Interviewer: The target is an SRPBCC domain-containing protein from Peribacillus.

Target sequence: MMINMPHQIIINASPEKVYEAITTTEGFKGWWTTDAKADPQVGSIAEFGFYNRQAVFQMHIDQLVPGRLVEWTAQHNMPGWKGTKIRFELNSNENGATIVNFNHSGLSLWRVHMR

Starting binder: DEKKADIKIYPEKDDGKTYLTVVIDYKDKDGKEKELKIKSPDAKPPKKERTFTAVKKGNLITITSNDEDADANDQLFVLHPVMAGDLAEVLSDD

Folding the sequences together gives this model.
């Protein structure tokens, strides 16, 4: 069974700032992990270390539309993750904040949780 | 028909190290209170406790910051791909 349950949040920053935060090394270090290496270029591999690199996530950058879209395919060999897609869609609201529509598709429910 | 979870992130010192700690409080199918706790040694902890409410309506999980002054980085952390899977699980109808 595959899980596809989109998430939505309003982020207190412009779409351009959110795009930087989810595409650049320094951006990821601010919210995800200080052990991040990323280049905002389609075809590159972004890499993220966790727990002194006991877990290493690798994301192929599939699509980039500045200020609007970031899409990854997971490359790392964690159960249920390889080949799944992570997509961020960004839109400005009336106040200049960003509505982020996030979706991680292809993820198997029985492999993810219940620990 | 509407399922909810309460999310907290805060700095937590443990054994000389400061973590970004996440607590997700929710109710299971039987209405029993449940809690999931995750410690991240890798993320930059917030300056203070931040809270969010996640609500599932149909197939969409909407996350609302309960703090007017939440930093964008704290809000983005809540979309952490692993946490998004945890939220989908705890808010599932099964």
């Amino acid at each position: 069974m595959m899980i596809n349950m989109p998430h939505q949040i309003i982020i207190n920053a412009s779409p351009e700032k959110v795009y930087e935060a989810i595409t650049t090394t320094e951006g990821f270090k601010g919210w995800w992990t200080t052990d991040a290496k990323a280049d905002p270029q389609v075809g590159s591999i972004a890499e993220f270390g966790f727990y002194n690199r006991q877990a290493v996530f690798q994301m192929h950058i599939d699509q980039l539309v500045p200020g609007r879209l970031v899409e990854w395919t997971a490359q790392h060999n964690m159960p249920g993750w390889k080949g799944t897609k992570i997509r961020f869609e960004l839109n400005s609201n009336e106040n200049g904040a960003t509505i982020v529509n996030f979706n991680h598709s292809g993820l198997s429910l029985w492999r993810v949780h219940m620990r | 028909d509407e399922k909810k979870a309460d999310i907290k992130i805060y700095p937590e010192k443990d054994d000389g190290k400061t973590y970004l700690t996440v607590v997700i409080d929710y109710k299971d199918k039987d209405g029993k209170e449940k809690e999931l706790k995750i410690k991240s040694p890798d993320a930059k902890p917030p300056k203070k406790e931040r809270t969010f409410t996640a609500v599932k309506k149909g197939n969409l999980i909407t996350i609302t910051s309960n703090d007017e002054d939440a930093d964008a980085n704290d809000q983005l952390f809540v979309l952490h791909p692993v946490m998004a899977g945890d939220l989908a699980e705890v808010l599932s109808d099964d």

All structures and binding outcomes here are computed predictions, not measurements.

What do the binder mutations L60D, A72N and V82E do?

Designer: Predicted binding is much weaker, so the starting design remains the parent. Val82, in the binder's second helix, rests against target Phe57 and Trp81. Glutamate hydrogen-bonds to target Trp32 but brings a charge among aromatic rings, plausibly at a cost. The binder also shifts.

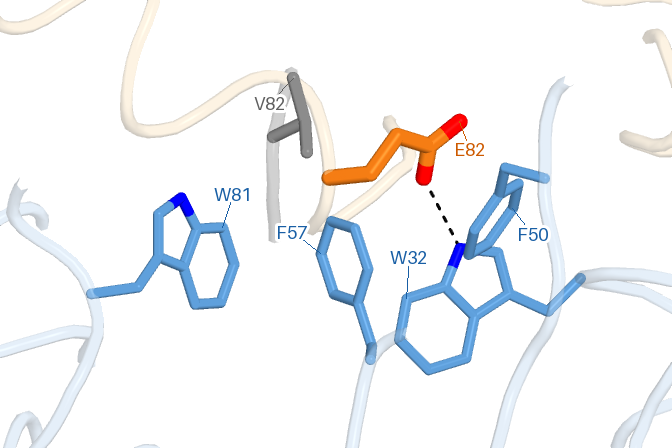
V82E beside target Trp32, Phe50, Phe57 and Trp81, with the old side chain gray, the new orange and target residues blue. In every panel, a dashed line is a polar contact in that particular model; the text goes by what most predictions agree on, which may be fewer bonds.

Interviewer: What about D42L, L79F and G85K?

Designer: They make a far poorer predicted binder. The binder's loop residue Asp42 hydrogen-bonds with target Thr34 and Tyr51, whereas leucine offers only packing. Phenylalanine at 79 additionally reaches target Phe88, evidently without compensating.

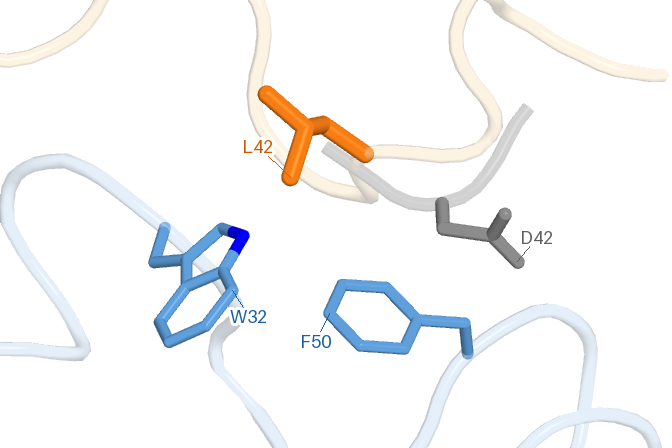
D42L near target Trp32 and Phe50, with the old binder overlaid on the new pose.

Interviewer: And N73V, L76F and A88I?

Designer: The set is predicted to be very harmful. In the binder's first helix, Phe76 adds contact with target Val18 and Ala21, but position 73 loses target Trp31 and nearby hydrogen bonds disappear. No single mutation can be blamed.

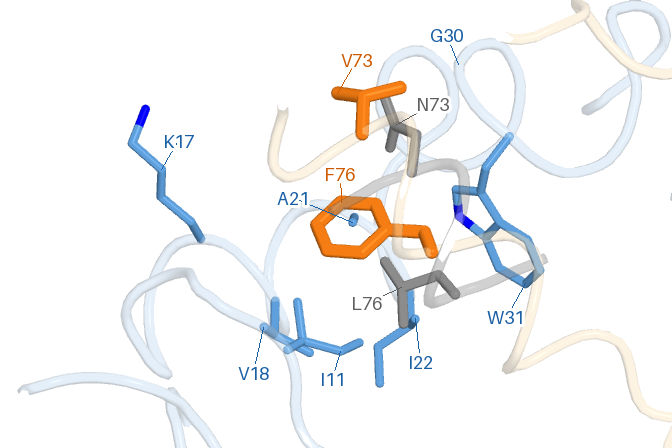
L76F and N73V among target Val18, Ala21, Gly30 and Trp31.

Interviewer: How do D42F, T62S and V82W fare?

Designer: Predicted binding is weaker. Both new rings meet target Phe50 and Tyr51, but the loop's hydrogen bonds to target Thr34 and Tyr51 vanish. Aromatic packing seems an inadequate substitute.

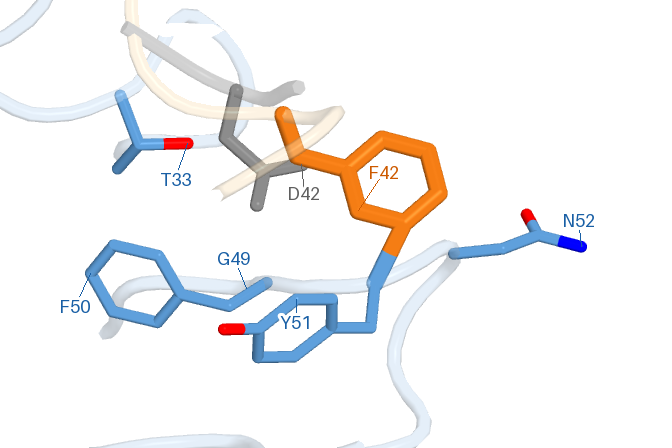
D42F beside target Thr33, Phe50 and Tyr51.

Interviewer: What comes of D42N, N59D and Q75V?

Designer: A poorer predicted binder. Asparagine retains the bonds to target Thr34, though not to Tyr51. In the first helix, valine cannot reproduce glutamine's hydrogen bonds to the target backbone at Ile10 and Asn12.

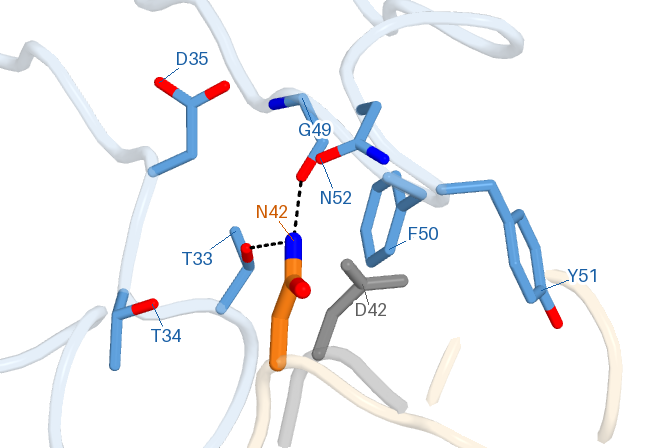
D42N with target Thr33, Thr34, Gly49 and Tyr51.

Interviewer: And D42S, A70S and Q75L?

Designer: These are predicted to be harmful. Binder Ser42 merely grazes the target, and Leu75 keeps only its packing against target Ile11. All three positions give up hydrogen bonds, a likely reason.

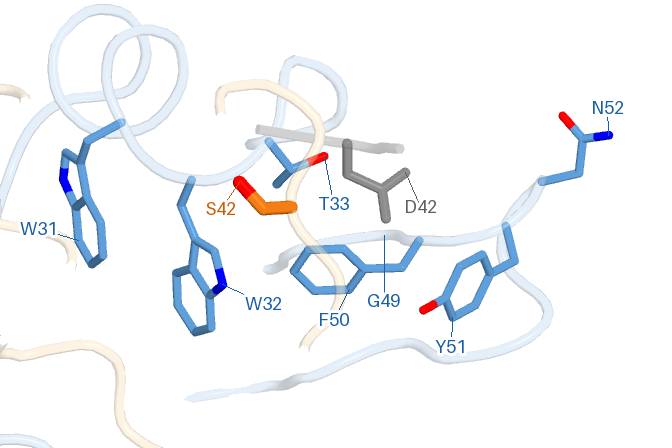
D42S near target Trp32, Phe50 and Tyr51.

Interviewer: What happens with A43S, K44R and D94Y?

Designer: Predicted binding is weaker. The loop's new serine and arginine bond to the target backbone at Trp32 and Gly30, while binder Asp42 stops packing against target Thr33. The contacts don't clearly explain the decline.

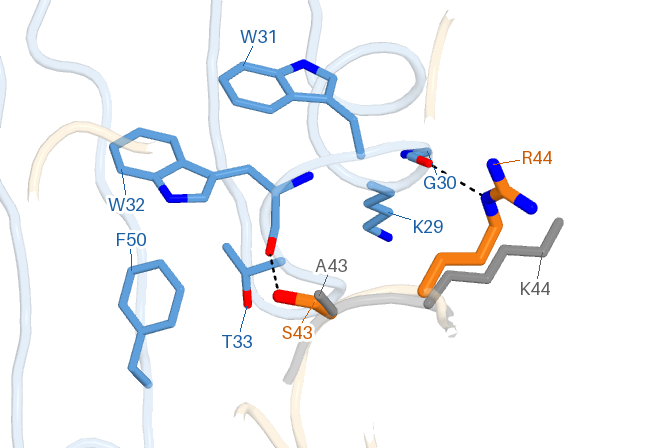
K44R and A43S alongside target Gly30, Trp31 and Trp32.

Interviewer: How about E68V, L76V and E89Q?

Designer: This is a much poorer predicted binder. Binder Leu76 spans target Ile11 and Trp31. The shorter valine touches target Ala21 but loses Ile11, perhaps underfilling this hydrophobic patch.

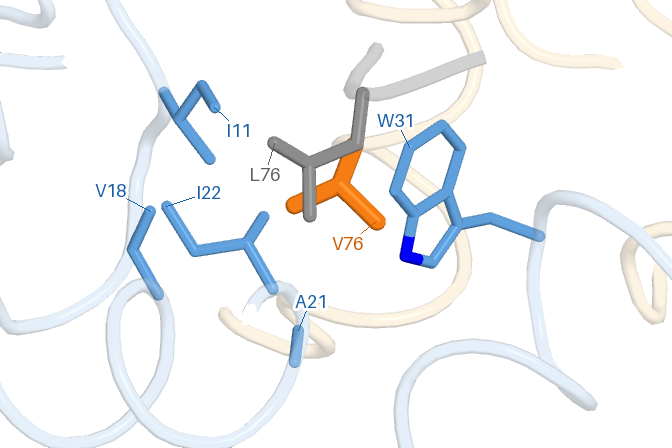
L76V among target Ile11, Ala21 and Trp31.

Interviewer: What do L60A, I61N and V82S give?

Designer: Weaker predicted binding. Positions 60 and 61 lie on the binder's fifth strand, which pairs with a target strand. The backbone bonds at 61 survive, but its packing against target Met5 goes, and binder Ser82 hardly reaches target Phe57. Lost hydrophobic contact may be responsible.

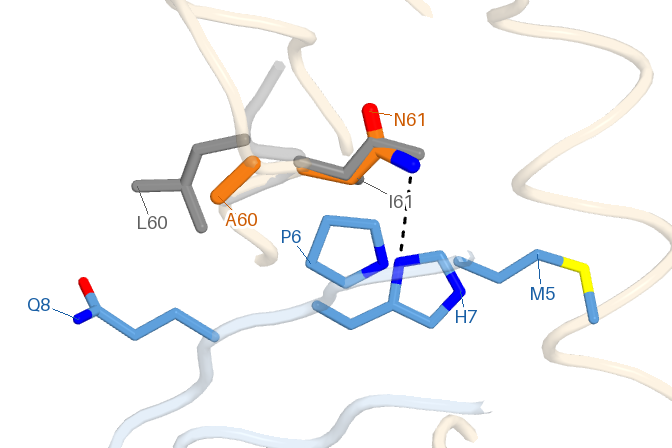
I61N and L60A along target Met5, Pro6, His7 and Gln8.

Interviewer: And the round with I63S, A84I and L87A?

Designer: It is predicted to be very harmful. On the pairing strand, serine gains a backbone bond but loses packing against target Ile9. In the second helix, isoleucine adds bulk against target His7 and Phe102, which may contribute to the binder's shifted position.

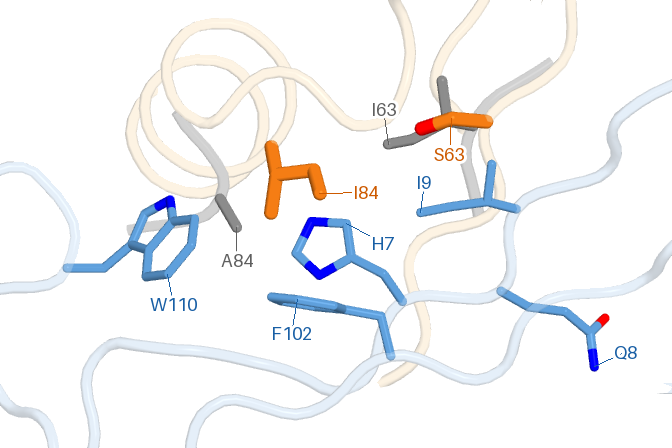
A84I and I63S near target His7, Ile9, Phe102 and Trp110.

Interviewer: What about I61H, I63L and S65M?

Designer: Predicted binding is far weaker. The strand stays paired, but its side chains lose target Met5 and Ile9. The binder moves, and its Asp42 loses the backbone pairing with target Thr34. Isoleucine, branched near the backbone, may suit this strand better.

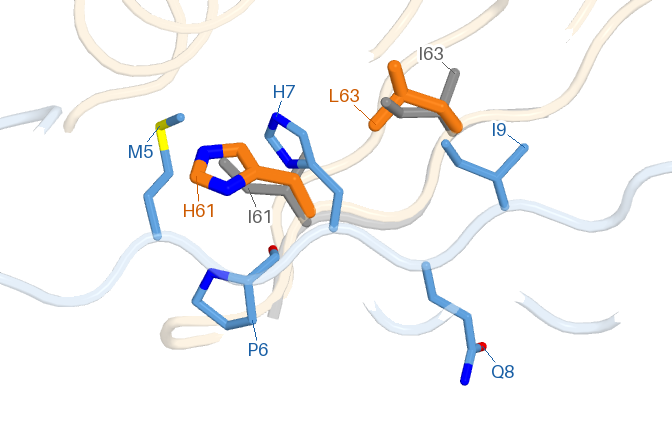
I61H and I63L beside target Met5, His7 and Ile9.

Interviewer: How do I61T, A72L and N73L turn out?

Designer: They yield a much poorer predicted binder. Threonine preserves the branching and strand pairing, yet also loses target Met5, so hydrophobic reach may matter too. Binder Leu72 gains target Ala13 and Lys17 without rescuing the set.

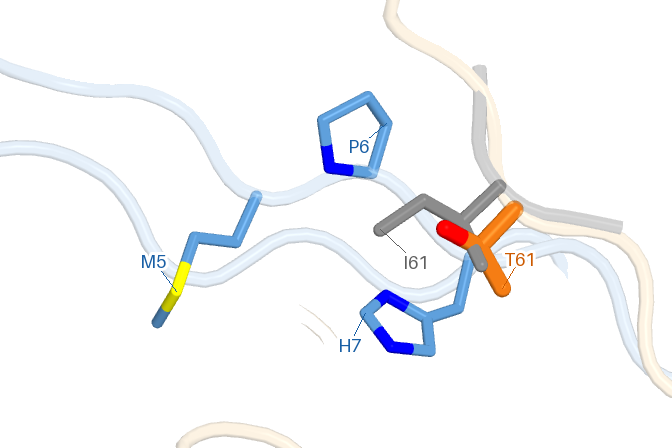
I61T with target Met5, Pro6 and His7.

Interviewer: And K44P, Q75K and F77K?

Designer: Predicted binding is stronger, and this becomes the parent. The loop's proline settles against target Lys29, Gly30 and Trp31. In the first helix, Lys75 lies along target Ile9 and Ile11 and keeps the bond to Ile10, while binder Lys77 leans on target Trp31. Lysine's long carbon chain probably supplies packing, though no mutation earns credit alone.

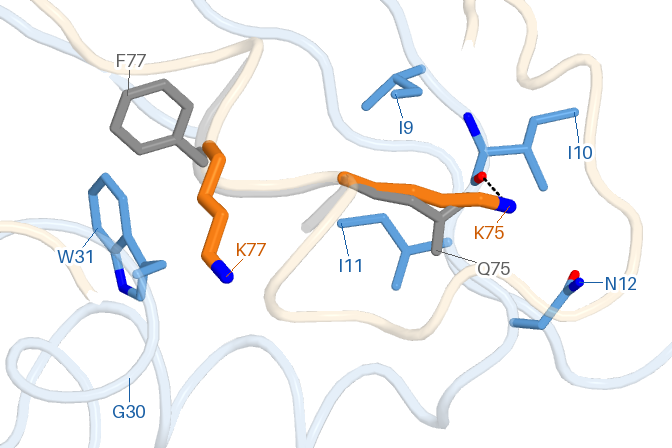
Q75K and F77K beside target Ile9, Ile10, Ile11 and Trp31.

Interviewer: What do I63N, E68D and L76F do?

Designer: They are predicted to be harmless, with no gain, so the parent stays. Asparagine keeps the strand's contacts with target Gln8 and Ile9. Phenylalanine additionally reaches target Val18, Phe88 and Val100, so a ring at 76 appears tolerable in this combination, despite the earlier round containing it.

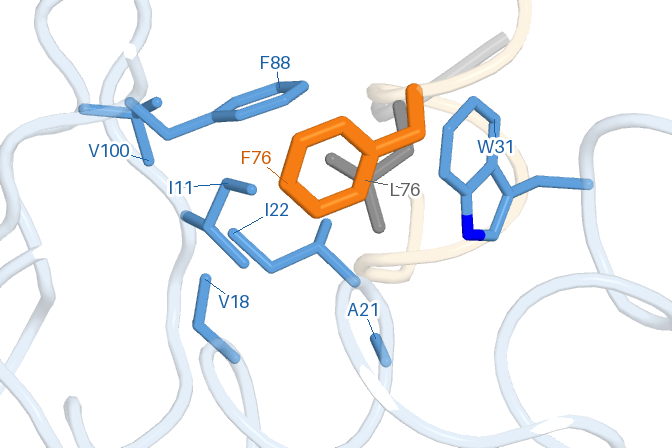
L76F among target Val18, Trp31, Phe88 and Val100.

Interviewer: How about N59K, L76R and A88L?

Designer: Predicted binding is much weaker. Arginine retains target Trp31 but loses Ile11 and Ile22, suggesting that charge suits this hydrophobic patch badly. The binder shifts, and its Ile61 loses a backbone bond to target Pro6.

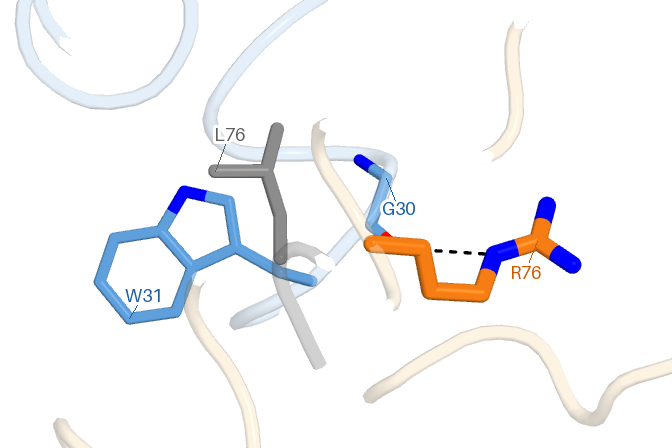
L76R near target Gly30 and Trp31, with the old binder overlaid on the new pose.

Interviewer: And K75M, A84V and E89D?

Designer: Predicted binding is about the same, and the parent is kept. Methionine holds only target Ile11. The second helix trades partners, with Val84 facing target Phe50 and Phe57 and binder Val82 taking over target His7 and Phe102. Aspartate preserves the parent's salt bridge to target Arg111.

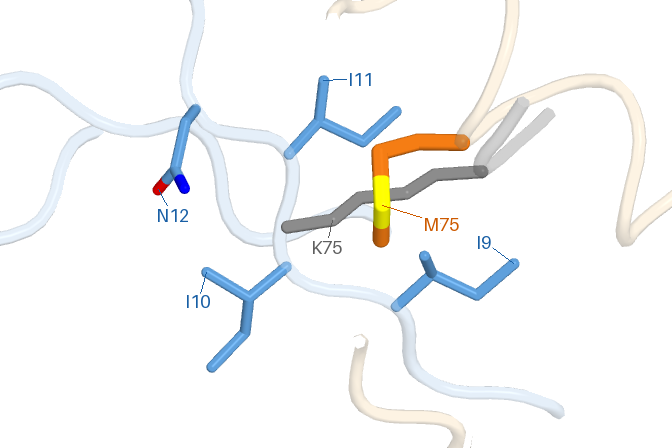
K75M alongside target Ile9, Ile10 and Ile11.

Interviewer: What comes of L60I, H80S and S92L?

Designer: An equally good predicted binder, which isn't carried forward. Between the helices, position 80 exchanges its hydrogen bond and packing with target Trp32 for contact with Trp31. Binder Leu92 reaches target Ile3 and Leu109, so gains and losses may cancel.

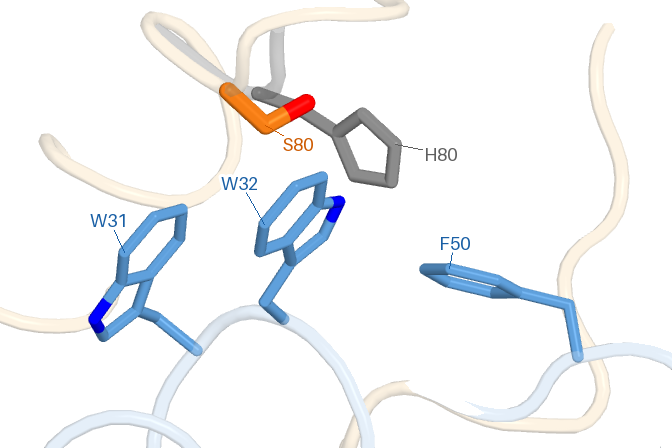
H80S near target Trp31, Trp32 and Phe50.

Interviewer: What about P41L, A72K and D86Y?

Designer: The set is predicted to be helpful and is kept. In the first helix, Ala72 only brushes the target, whereas lysine stretches across target Ile11, Ala13, Lys17, Val18 and Ala21. Position 41 loses target Tyr51, and 86 loses a salt bridge to target Arg111. That points to the lysine, although no variant isolates it.

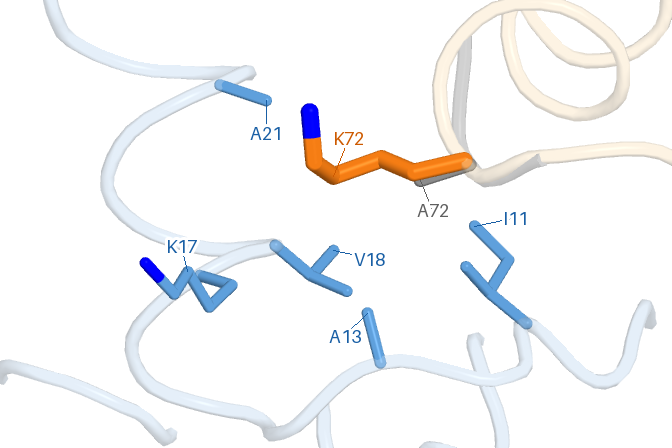
A72K with target Ile11, Ala13, Lys17, Val18 and Ala21.

Interviewer: Which design is best overall?

Designer: The one carrying P41L, K44P, A72K, Q75K, F77K and D86Y. Its predicted binding is far stronger than the starting design's, and its interface is modelled with confidence.

Final binder: DEKKADIKIYPEKDDGKTYLTVVIDYKDKDGKEKELKIKSLDAPPPKKERTFTAVKKGNLITITSNDEDADKNDKLKVLHPVMAGYLAEVLSDD

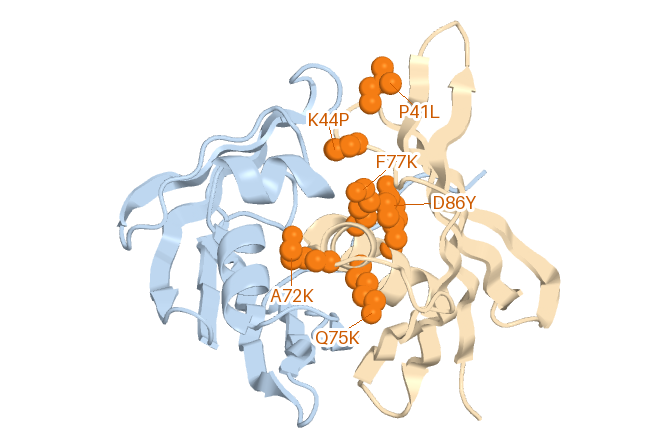
The whole final complex, with the target pale blue, the binder pale orange and side chains that differ from the start as orange spheres.

Interviewer: So what does this target want from a binder?

Designer: The mutations come in groups, so these preferences are inferred. The predictions favor a strand paired with target Pro6 and Gln8, with isoleucine at binder position 61 and a side chain at 63 that reaches target Ile9. They also favor a loop with Asp42 hydrogen-bonded to target Thr34 and Tyr51, and proline at 44.

In the binder's first helix, they favor long side chains such as lysine at 72, 75 and 77, around a sizeable hydrophobic residue at 76. Binder Leu79, Pro81, Val82 and Ala84 supply nonpolar cover for the target's aromatic surface, and an acidic residue at 89 meets target Arg111.

They disfavor replacing binder Asp42, putting polar side chains at 61 or 82, and shrinking or charging position 76. Added bulk is seldom predicted to help when it costs established hydrogen bonds.